Scientist: The target is an HTH HARE-type domain-containing protein from Anaerolineae: MKILEPDYNSPPITDQALKILDVLQDKPGEWMKRKEIALALGKRRLTPYDIELLQRLCDEKLAEIGKRPNPTPIGFEYAYRAMSED
The starting nanobody, numbered sequentially along its chain, is: QVQLQESGGGLVQAGGSLRLSCAASEHIDGINVAGWFRQAPGKEREFVAAINLLRRSTYYADSVKGRFTISRDNAKRTQYLQMSSLKPEDTAVYYCAASTGIYVSTRPEDYAYWGQGTQVTVSS

Predicted structure:
């Protein structure tokens, strides 16, 4: 097993990040839009901080991000799912 | 400041079972790994089991695999070690441990939080 580097310059995985990850892990293999994640957290919408935490989870390979087409001017929206570990 | 507290140790006959519990005295943000170690007299503290809360995965030393089960109740901030088919060589002081890291380690020095230990004695 690998050990964690003791010198932490990057943010830790906080309880709030873990709550977001738990939401994704409760529906393994399912893509969740930001609105769906917010609802599962009991929120009307994700805050900018929640989005940063989602990005951190993706950076650590705990979650993955995808794009789904939609009828907005941008043409897509983000969706997330927990990374499978096999 | 933060202290872990073990309970559930005691004397048991070989083949028996015990359930150890470990609770934190207060909330610690960012605990991602929960573990158990043990130390028999005259031996170094050795890894027993751990759970990675980020990946929902469990890890066991070969000597206990199939006999011990680690679990965690996050709402109660309590981790458990269910020990079954106990052998005299399982006799040791058992310590719970916790880490803010994102990976499980078998090295005691990689854990920042420790309990005071609880004695488990398995008679033949």
């Amino acid at each position: 097993m690998k050990i964690l580097e003791p010198d932490y310059n990057s943010p830790p995985i906080t309880d709030q990040a873990l709550k977001i990850l738990d939401v994704l892990q409760d529906k393994p293999g399912e893509w969740m839009k930001r609105k769906e994640i917010a609802l599962a957290l009991g929120k009307r919408r994700l805050t900018p901080y929640d989005i940063e935490l989602l990005q951190r989870l993706c950076d650590e390979k705990l979650a993955e991000i995808g794009k789904r087409p939609n009828p907005t001017p941008i043409g897509f929206e983000y969706a997330y799912r927990a990374m499978s570990e096999d | 400041q933060v202290q872990l507290q073990e309970s559930g140790g005691g004397l048991v006959q070989a083949g028996g079972s015990l359930r150890l519990s470990c609770a934190a005295s207060e909330h610690i943000d960012g605990i991602n790994v929960a573990g158990w170690f043990r130390q028999a007299p005259g031996k170094e503290r050795e890894f027993v089991a751990a759970i990675n809360l980020l990946r929902r995965s469990t890890y066991y030393a070969d000597s206990v695999k199939g006999r011990f089960t680690i679990s965690r109740d996050n709402a109660k901030r309590t981790q458990y070690l269910q020990m079954s088919s106990l052998k005299p060589e399982d006799t040791a002081v058992y310590y719970c441990a916790a880490s803010t890291g994102i990976y499980v380690s078998t090295r005691p020095e990689d854990y920042a939080y420790w309990g005071q230990g609880t004695q488990v004695t398995v008679s033949s």

Colleague: Every structure and every effect on binding here is a computed prediction, not a measurement.

Scientist: Does a nanobody mutant with R55I and D110Y outperform the starting design?

Colleague: No, it is predicted to underperform. The substitutions remove charges from CDR2 and CDR3, but neither design has a reliable placement on the target, so contacts cannot explain the drop.

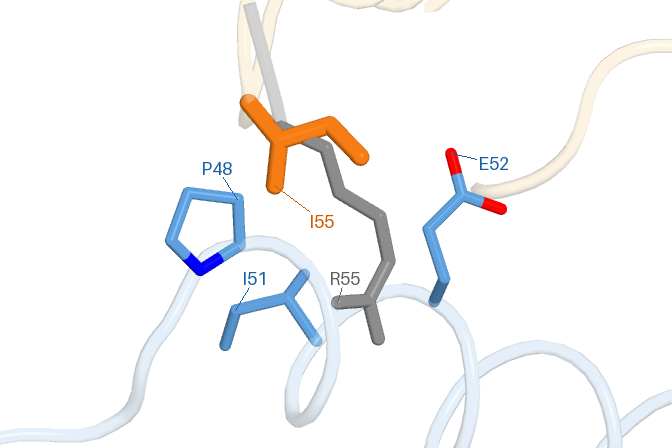
R55I near target P48, I51 and E52, with the old binder laid onto the new pose; the old side chain is gray, the new one orange and target residues blue. The close-ups each come from a single predicted structure, whose polar contacts are dashed; a bond that most other predictions lack is treated as absent in the text.

Scientist: Does D29Y hurt binding?

Colleague: Yes, predicted binding falls. An aromatic ring replaces an acid in CDR1, and the pose remains uncertain.

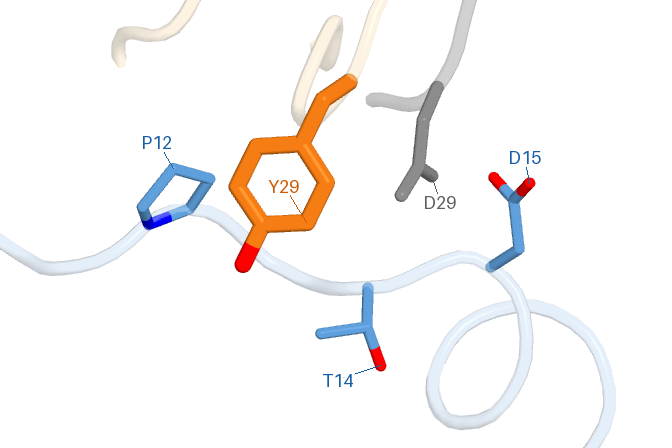
D29Y with target P12, T14 and D15.

Scientist: If the starting design acquires R55E, which way does binding move?

Colleague: Downward, the prediction says. This reverses a charge in CDR2, but without a dependable pose I cannot blame any particular repulsion.

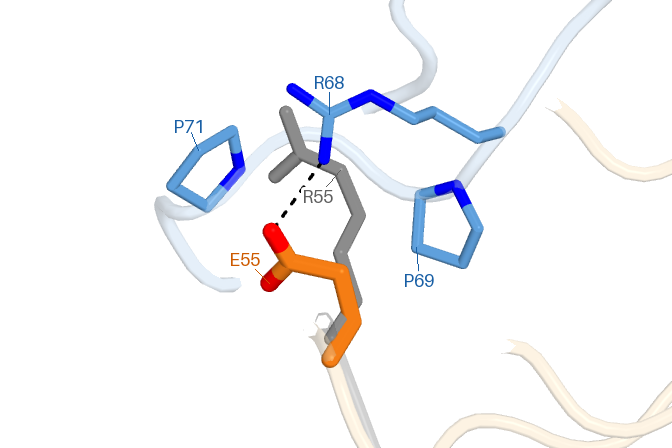
R55E near target R68, P69 and P71, with the old binder laid onto the new pose.

Scientist: Does the mutant with D29P and Y103N beat the start?

Colleague: No, it is expected to bind worse. Proline restricts the CDR1 backbone and asparagine replaces a CDR3 ring. The placement stays unresolved, and their effects cannot be separated.

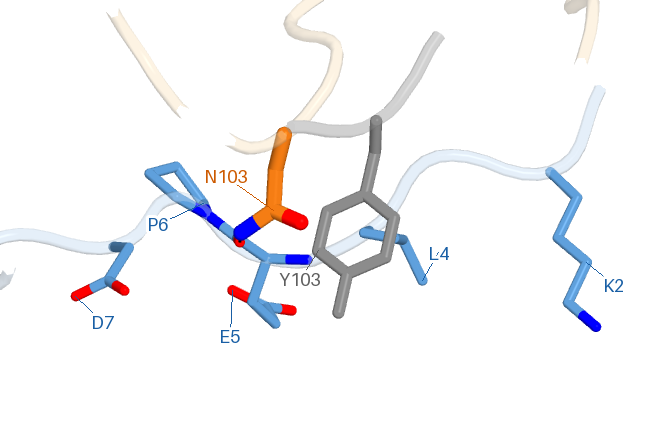
Y103N with target K2, L4, E5, P6 and D7.

Scientist: Is P108E harmful?

Colleague: No, predicted binding is essentially unchanged. The new CDR3 glutamate finds no consistent partner on the target, and the starting design remains the current lead.

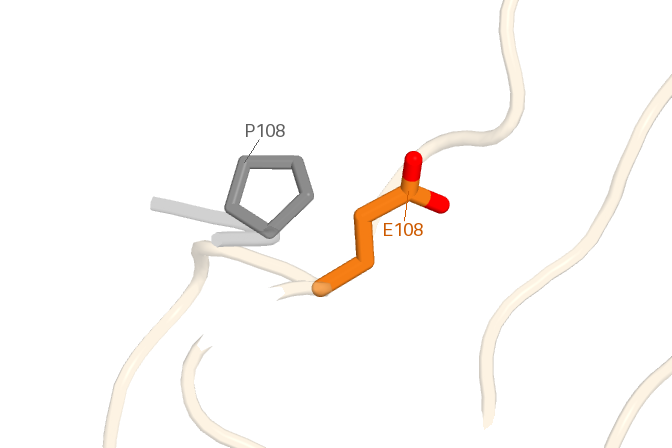
P108E, with no target residue close enough to draw.

Scientist: Where would R56Y take binding?

Colleague: Most likely down, by the prediction. CDR2 trades a flexible, positively charged side chain for a neutral ring, but the pose is again too uncertain to show why that costs anything.

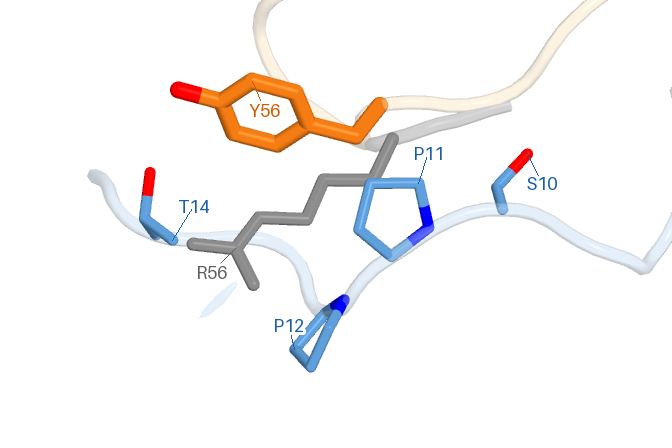
R56Y near target S10, P11, P12 and T14, with the old binder laid onto the new pose.

Scientist: Does the L53V mutant outperform the starting design?

Colleague: Yes, it is predicted to bind far better, and it becomes the current lead. Where the leucine version has no settled pose, V53 in CDR2 rests against L18 on a target helix. Valine is still hydrophobic but shorter, so it may let the loop seat where leucine is too bulky.

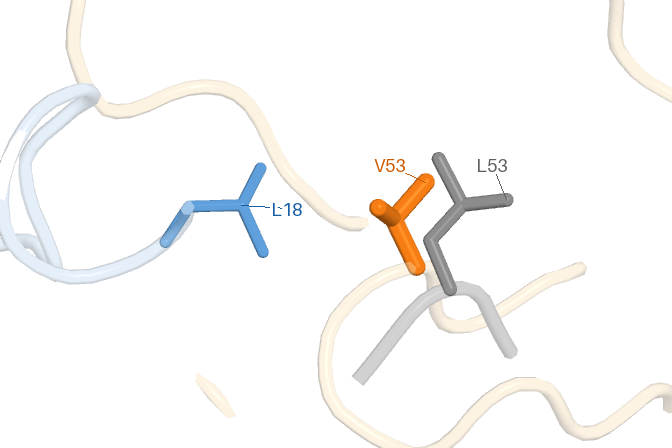
L53V with target L18.

Scientist: Does adding A34L and Y111W hurt binding?

Colleague: No, the pair improves predicted binding, and both are carried forward. Each enlarges a side chain, one in CDR1 and one in CDR3, yet neither position touches the target consistently before or after. Meanwhile, binder R55 loses its packing against target E85, and binder Y59 its packing against target M1. The contacts do not explain the gain. The larger residues might brace the loops from within, but that is a guess.

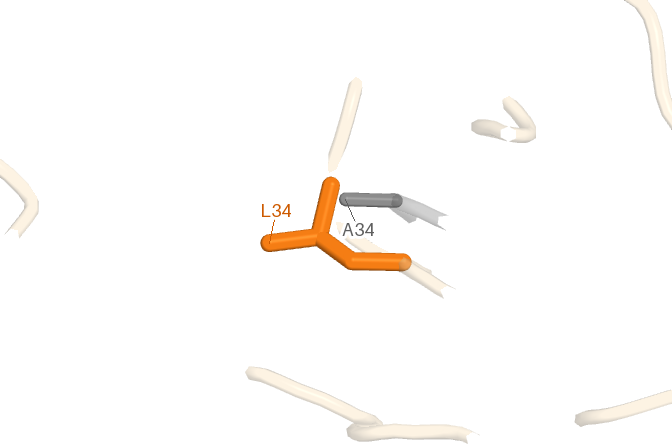
A34L, with no target residue close enough to draw.

Scientist: Suppose the current lead acquires Y59R. Which way does binding go?

Colleague: Probably nowhere; the prediction stays flat. Neither the tyrosine nor the arginine holds a lasting contact from this CDR2 position, so the added charge seems to have nothing to work with. The tyrosine stays.

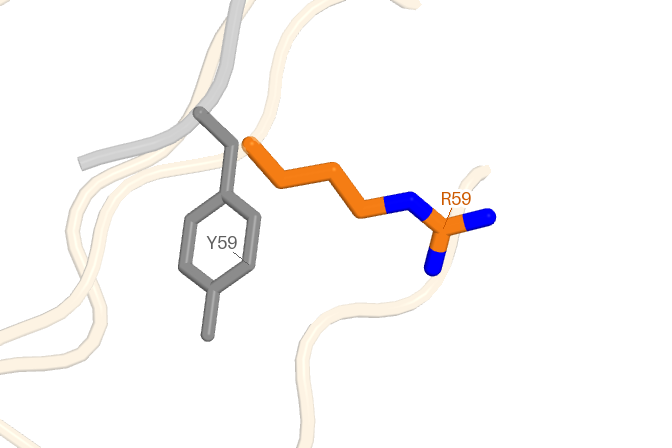
Y59R, with no target residue close enough to draw.

Scientist: Does a mutant with Y103D and A112S do better than the current lead?

Colleague: Yes, its computed binding is better, and it takes over as the current lead. In CDR3, Y103 only grazes target E60, whereas D103 lies against target L4, in the loop near the N-terminus. Binder position 112 has no regular partner as either alanine or serine. Two hydrogen bonds also appear in CDR2, from binder R56 to the backbone of target Q25 and from binder Y59 to target E85. Shedding a bulky ring may let the whole nanobody settle better, although neither substitution can be credited alone.

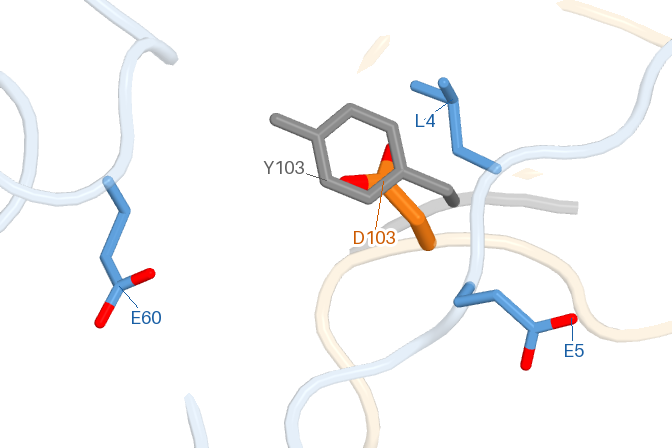
Y103D with target L4, E5 and E60.

Scientist: Does L54F set binding back?

Colleague: Yes, predicted binding drops sharply. Binder L54, in CDR2, nestles among target I13, L21 and L62, while its backbone hydrogen-bonds to target Q25. With phenylalanine, the nanobody no longer has a reliable placement. The ring is hydrophobic too, so the likely trouble is its size and flat shape in a patch that fits leucine.

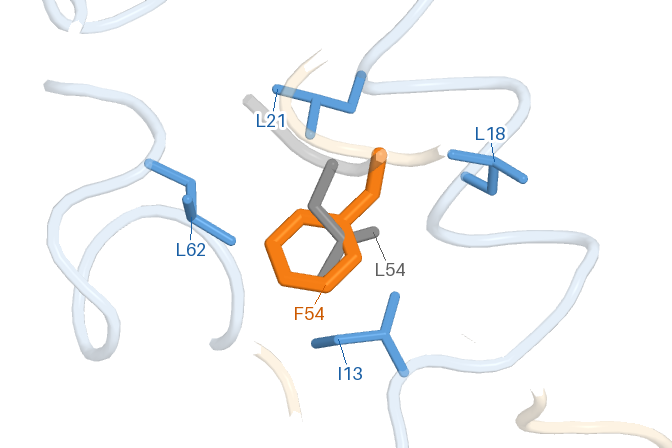
L54F with target I13, L18, L21 and L62.

Scientist: In which direction would S105R with T106H move binding?

Colleague: Neither; modelled binding is about the same, and the current lead stands. In CDR3, S105 sits against target P6 and T106 against target I3, and the larger replacements keep neither contact. The pose shifts, and binder D103 and D110 lose their packing against target L4 and P6, respectively. That these losses cost so little suggests that this part of the interface has some give.

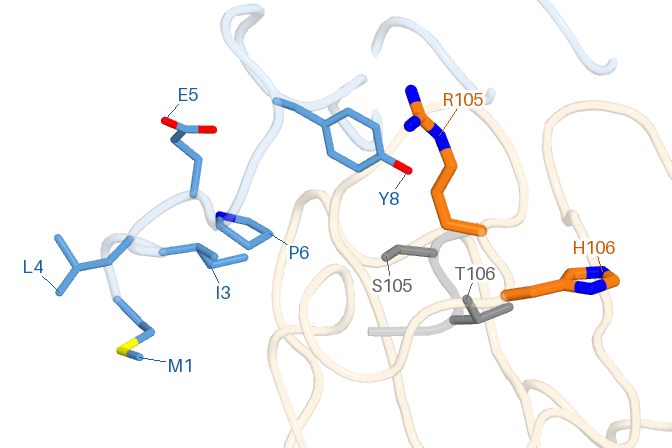
S105R and T106H with target M1, I3, L4, E5, P6 and Y8.

Scientist: Does the G30L mutant outperform the current lead?

Colleague: No, it is predicted to bind far worse. G30 in CDR1 just brushes target P12, I13 and D15, and with leucine the pose becomes uncertain. Glycine has no side chain and allows unusual backbone angles, so leucine may either crowd the target or distort the loop.

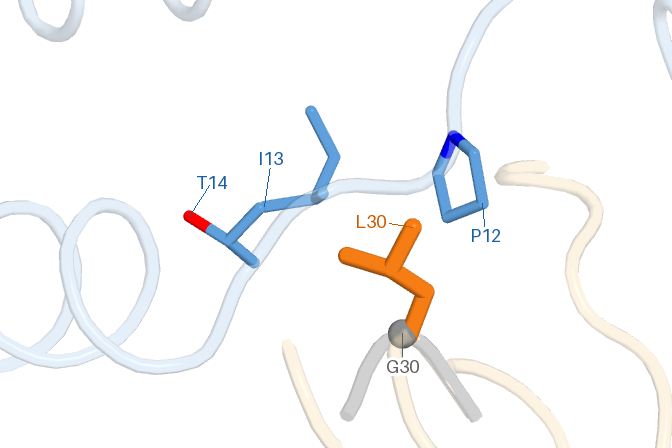
G30L near target P12, I13 and T14, with the mutant laid onto the earlier design's pose.

Scientist: Do I102E and T106L together hurt binding?

Colleague: Yes, the expected loss is large. In CDR3, I102 presses against target I13, E60 and L62, and T106 touches target I3; the mutant has no dependable pose. Glutamate would put a negative charge beside two hydrophobic residues and another acid, which makes it the likelier culprit. Still, the bulkier leucine at 106 could contribute.

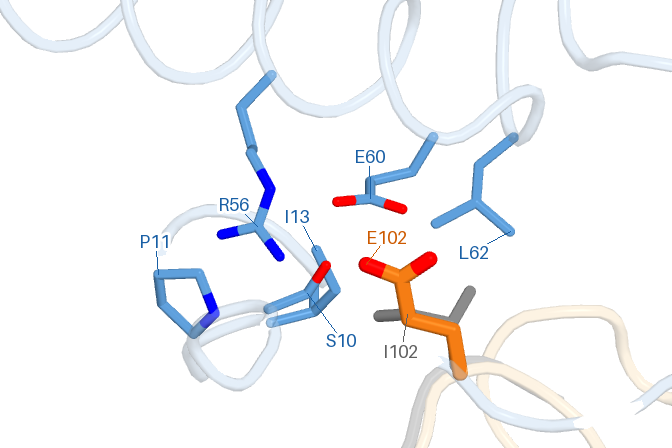
I102E near target I13, R56, E60 and L62, with the mutant laid onto the earlier design's pose.

Scientist: If the current lead takes on L54V, where does binding go?

Colleague: Steeply down, in the prediction. Binder V54 keeps the packing against target I13 and L62 and the backbone hydrogen bond to target Q25, but no longer reaches target L21. Its neighbours suffer too: binder V53 leaves target L18, and binder R55 and R56 lose their hydrogen bonds to the backbones of target K61 and Q25. Since both a smaller and a larger hydrophobic residue fare badly, leucine's particular length and shape appear to anchor CDR2.

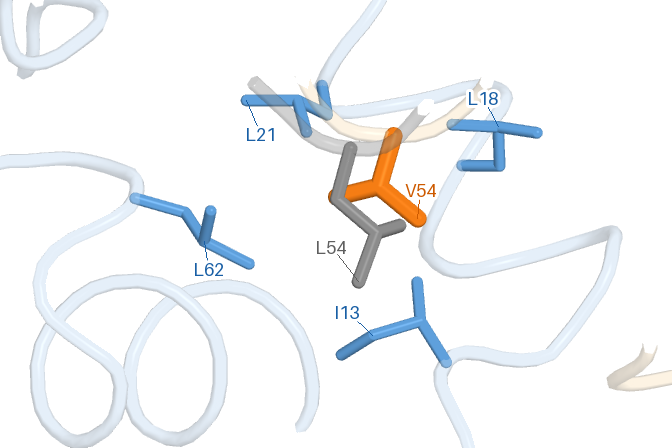
L54V with target I13, L18, L21 and L62.

Scientist: Does a mutant combining D29Y and S105G beat the current lead?

Colleague: No, its predicted binding is much weaker, and its placement is unresolved. Binder D29 lies against target T14 and D15 and hydrogen-bonds to the D15 backbone, while binder S105 touches target P6. Tyrosine removes a close approach between two negative charges, but the small aspartate's fit may be worth more than that relief. D29Y also does worse alone in the starting design, though here the glycine could add to the damage by loosening CDR3.

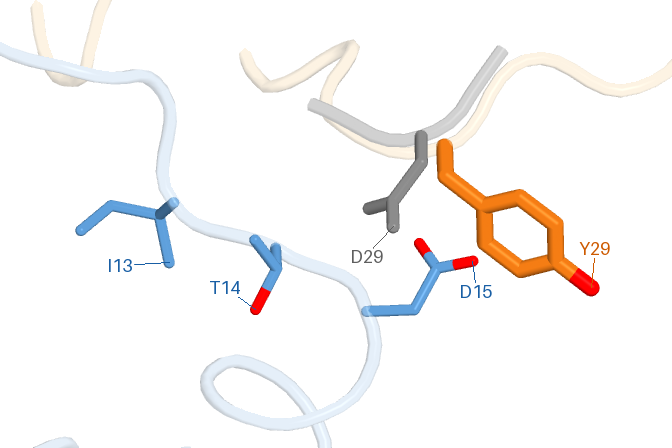
D29Y near target I13, T14 and D15, with the mutant laid onto the earlier design's pose.

Scientist: Is V53T with R56S harmful to binding?

Colleague: Yes, severely so in the prediction, and no trustworthy pose remains. Binder V53 rests on target L18, while binder R56 forms salt bridges with target D22 and D26 and both packs against and hydrogen-bonds to target Q25. Threonine keeps valine's shape but brings a hydroxyl to a hydrophobic contact, and serine has neither arginine's charge nor its reach. Either change, or both, could account for the loss.

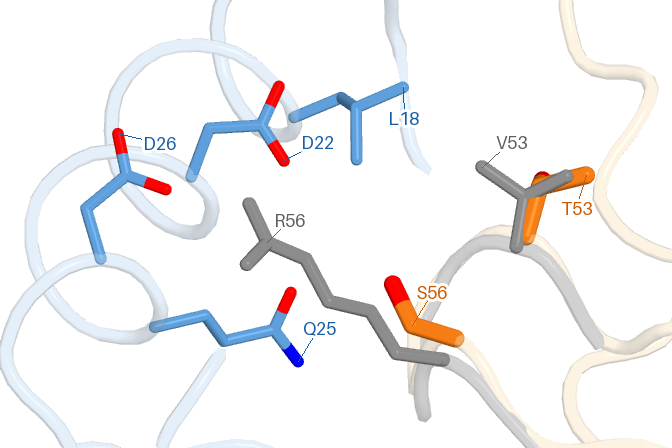
V53T and R56S near target L18, D22, Q25 and D26, with the mutant laid onto the earlier design's pose.

Scientist: Which design comes out best overall?

Colleague: The one carrying A34L, L53V, Y103D, Y111W and A112S. It is predicted to bind far better than the start, with a confidently modelled interface. Its sequence is: QVQLQESGGGLVQAGGSLRLSCAASEHIDGINVLGWFRQAPGKEREFVAAINVLRRSTYYADSVKGRFTISRDNAKRTQYLQMSSLKPEDTAVYYCAASTGIDVSTRPEDWSYWGQGTQVTVSS

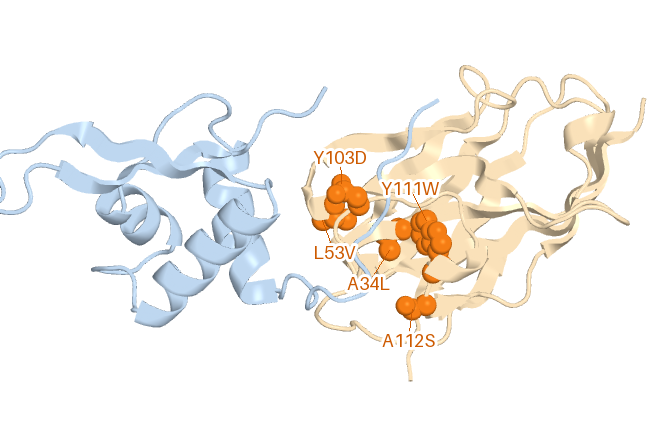
The whole final complex, with the target pale blue, the binder pale orange and the side chains that differ from the start as orange spheres.

Scientist: So what does this target want from a binder?

Colleague: The predictions favor a closely fitted hydrophobic centre: valine at binder position 53 against target L18, leucine at 54 among target I13, L21 and L62, and isoleucine at 102 against target I13 and L62. Around it, they favor arginines facing the target's acids, with binder R56 meeting D22 and D26, R55 meeting E85, and R107 meeting E5.

In CDR1, they favor keeping G30 and D29 beside target P12 to D15, where binder H27 and N32 add hydrogen bonds. CDR3 follows the target's N-terminal loop, with binder D103 against target L4 and binder D110 hydrogen-bonded to target Y8. Binder positions 105 and 106 can accept at least one pair of larger polar residues.

The changes to avoid are resizing L54, returning to leucine at 53, and adding bulk at 29 or 30. Judging from paired substitutions only, the predictions also disfavor polar or charged residues at 53 and 102, and losing the long, positive side chain at 56.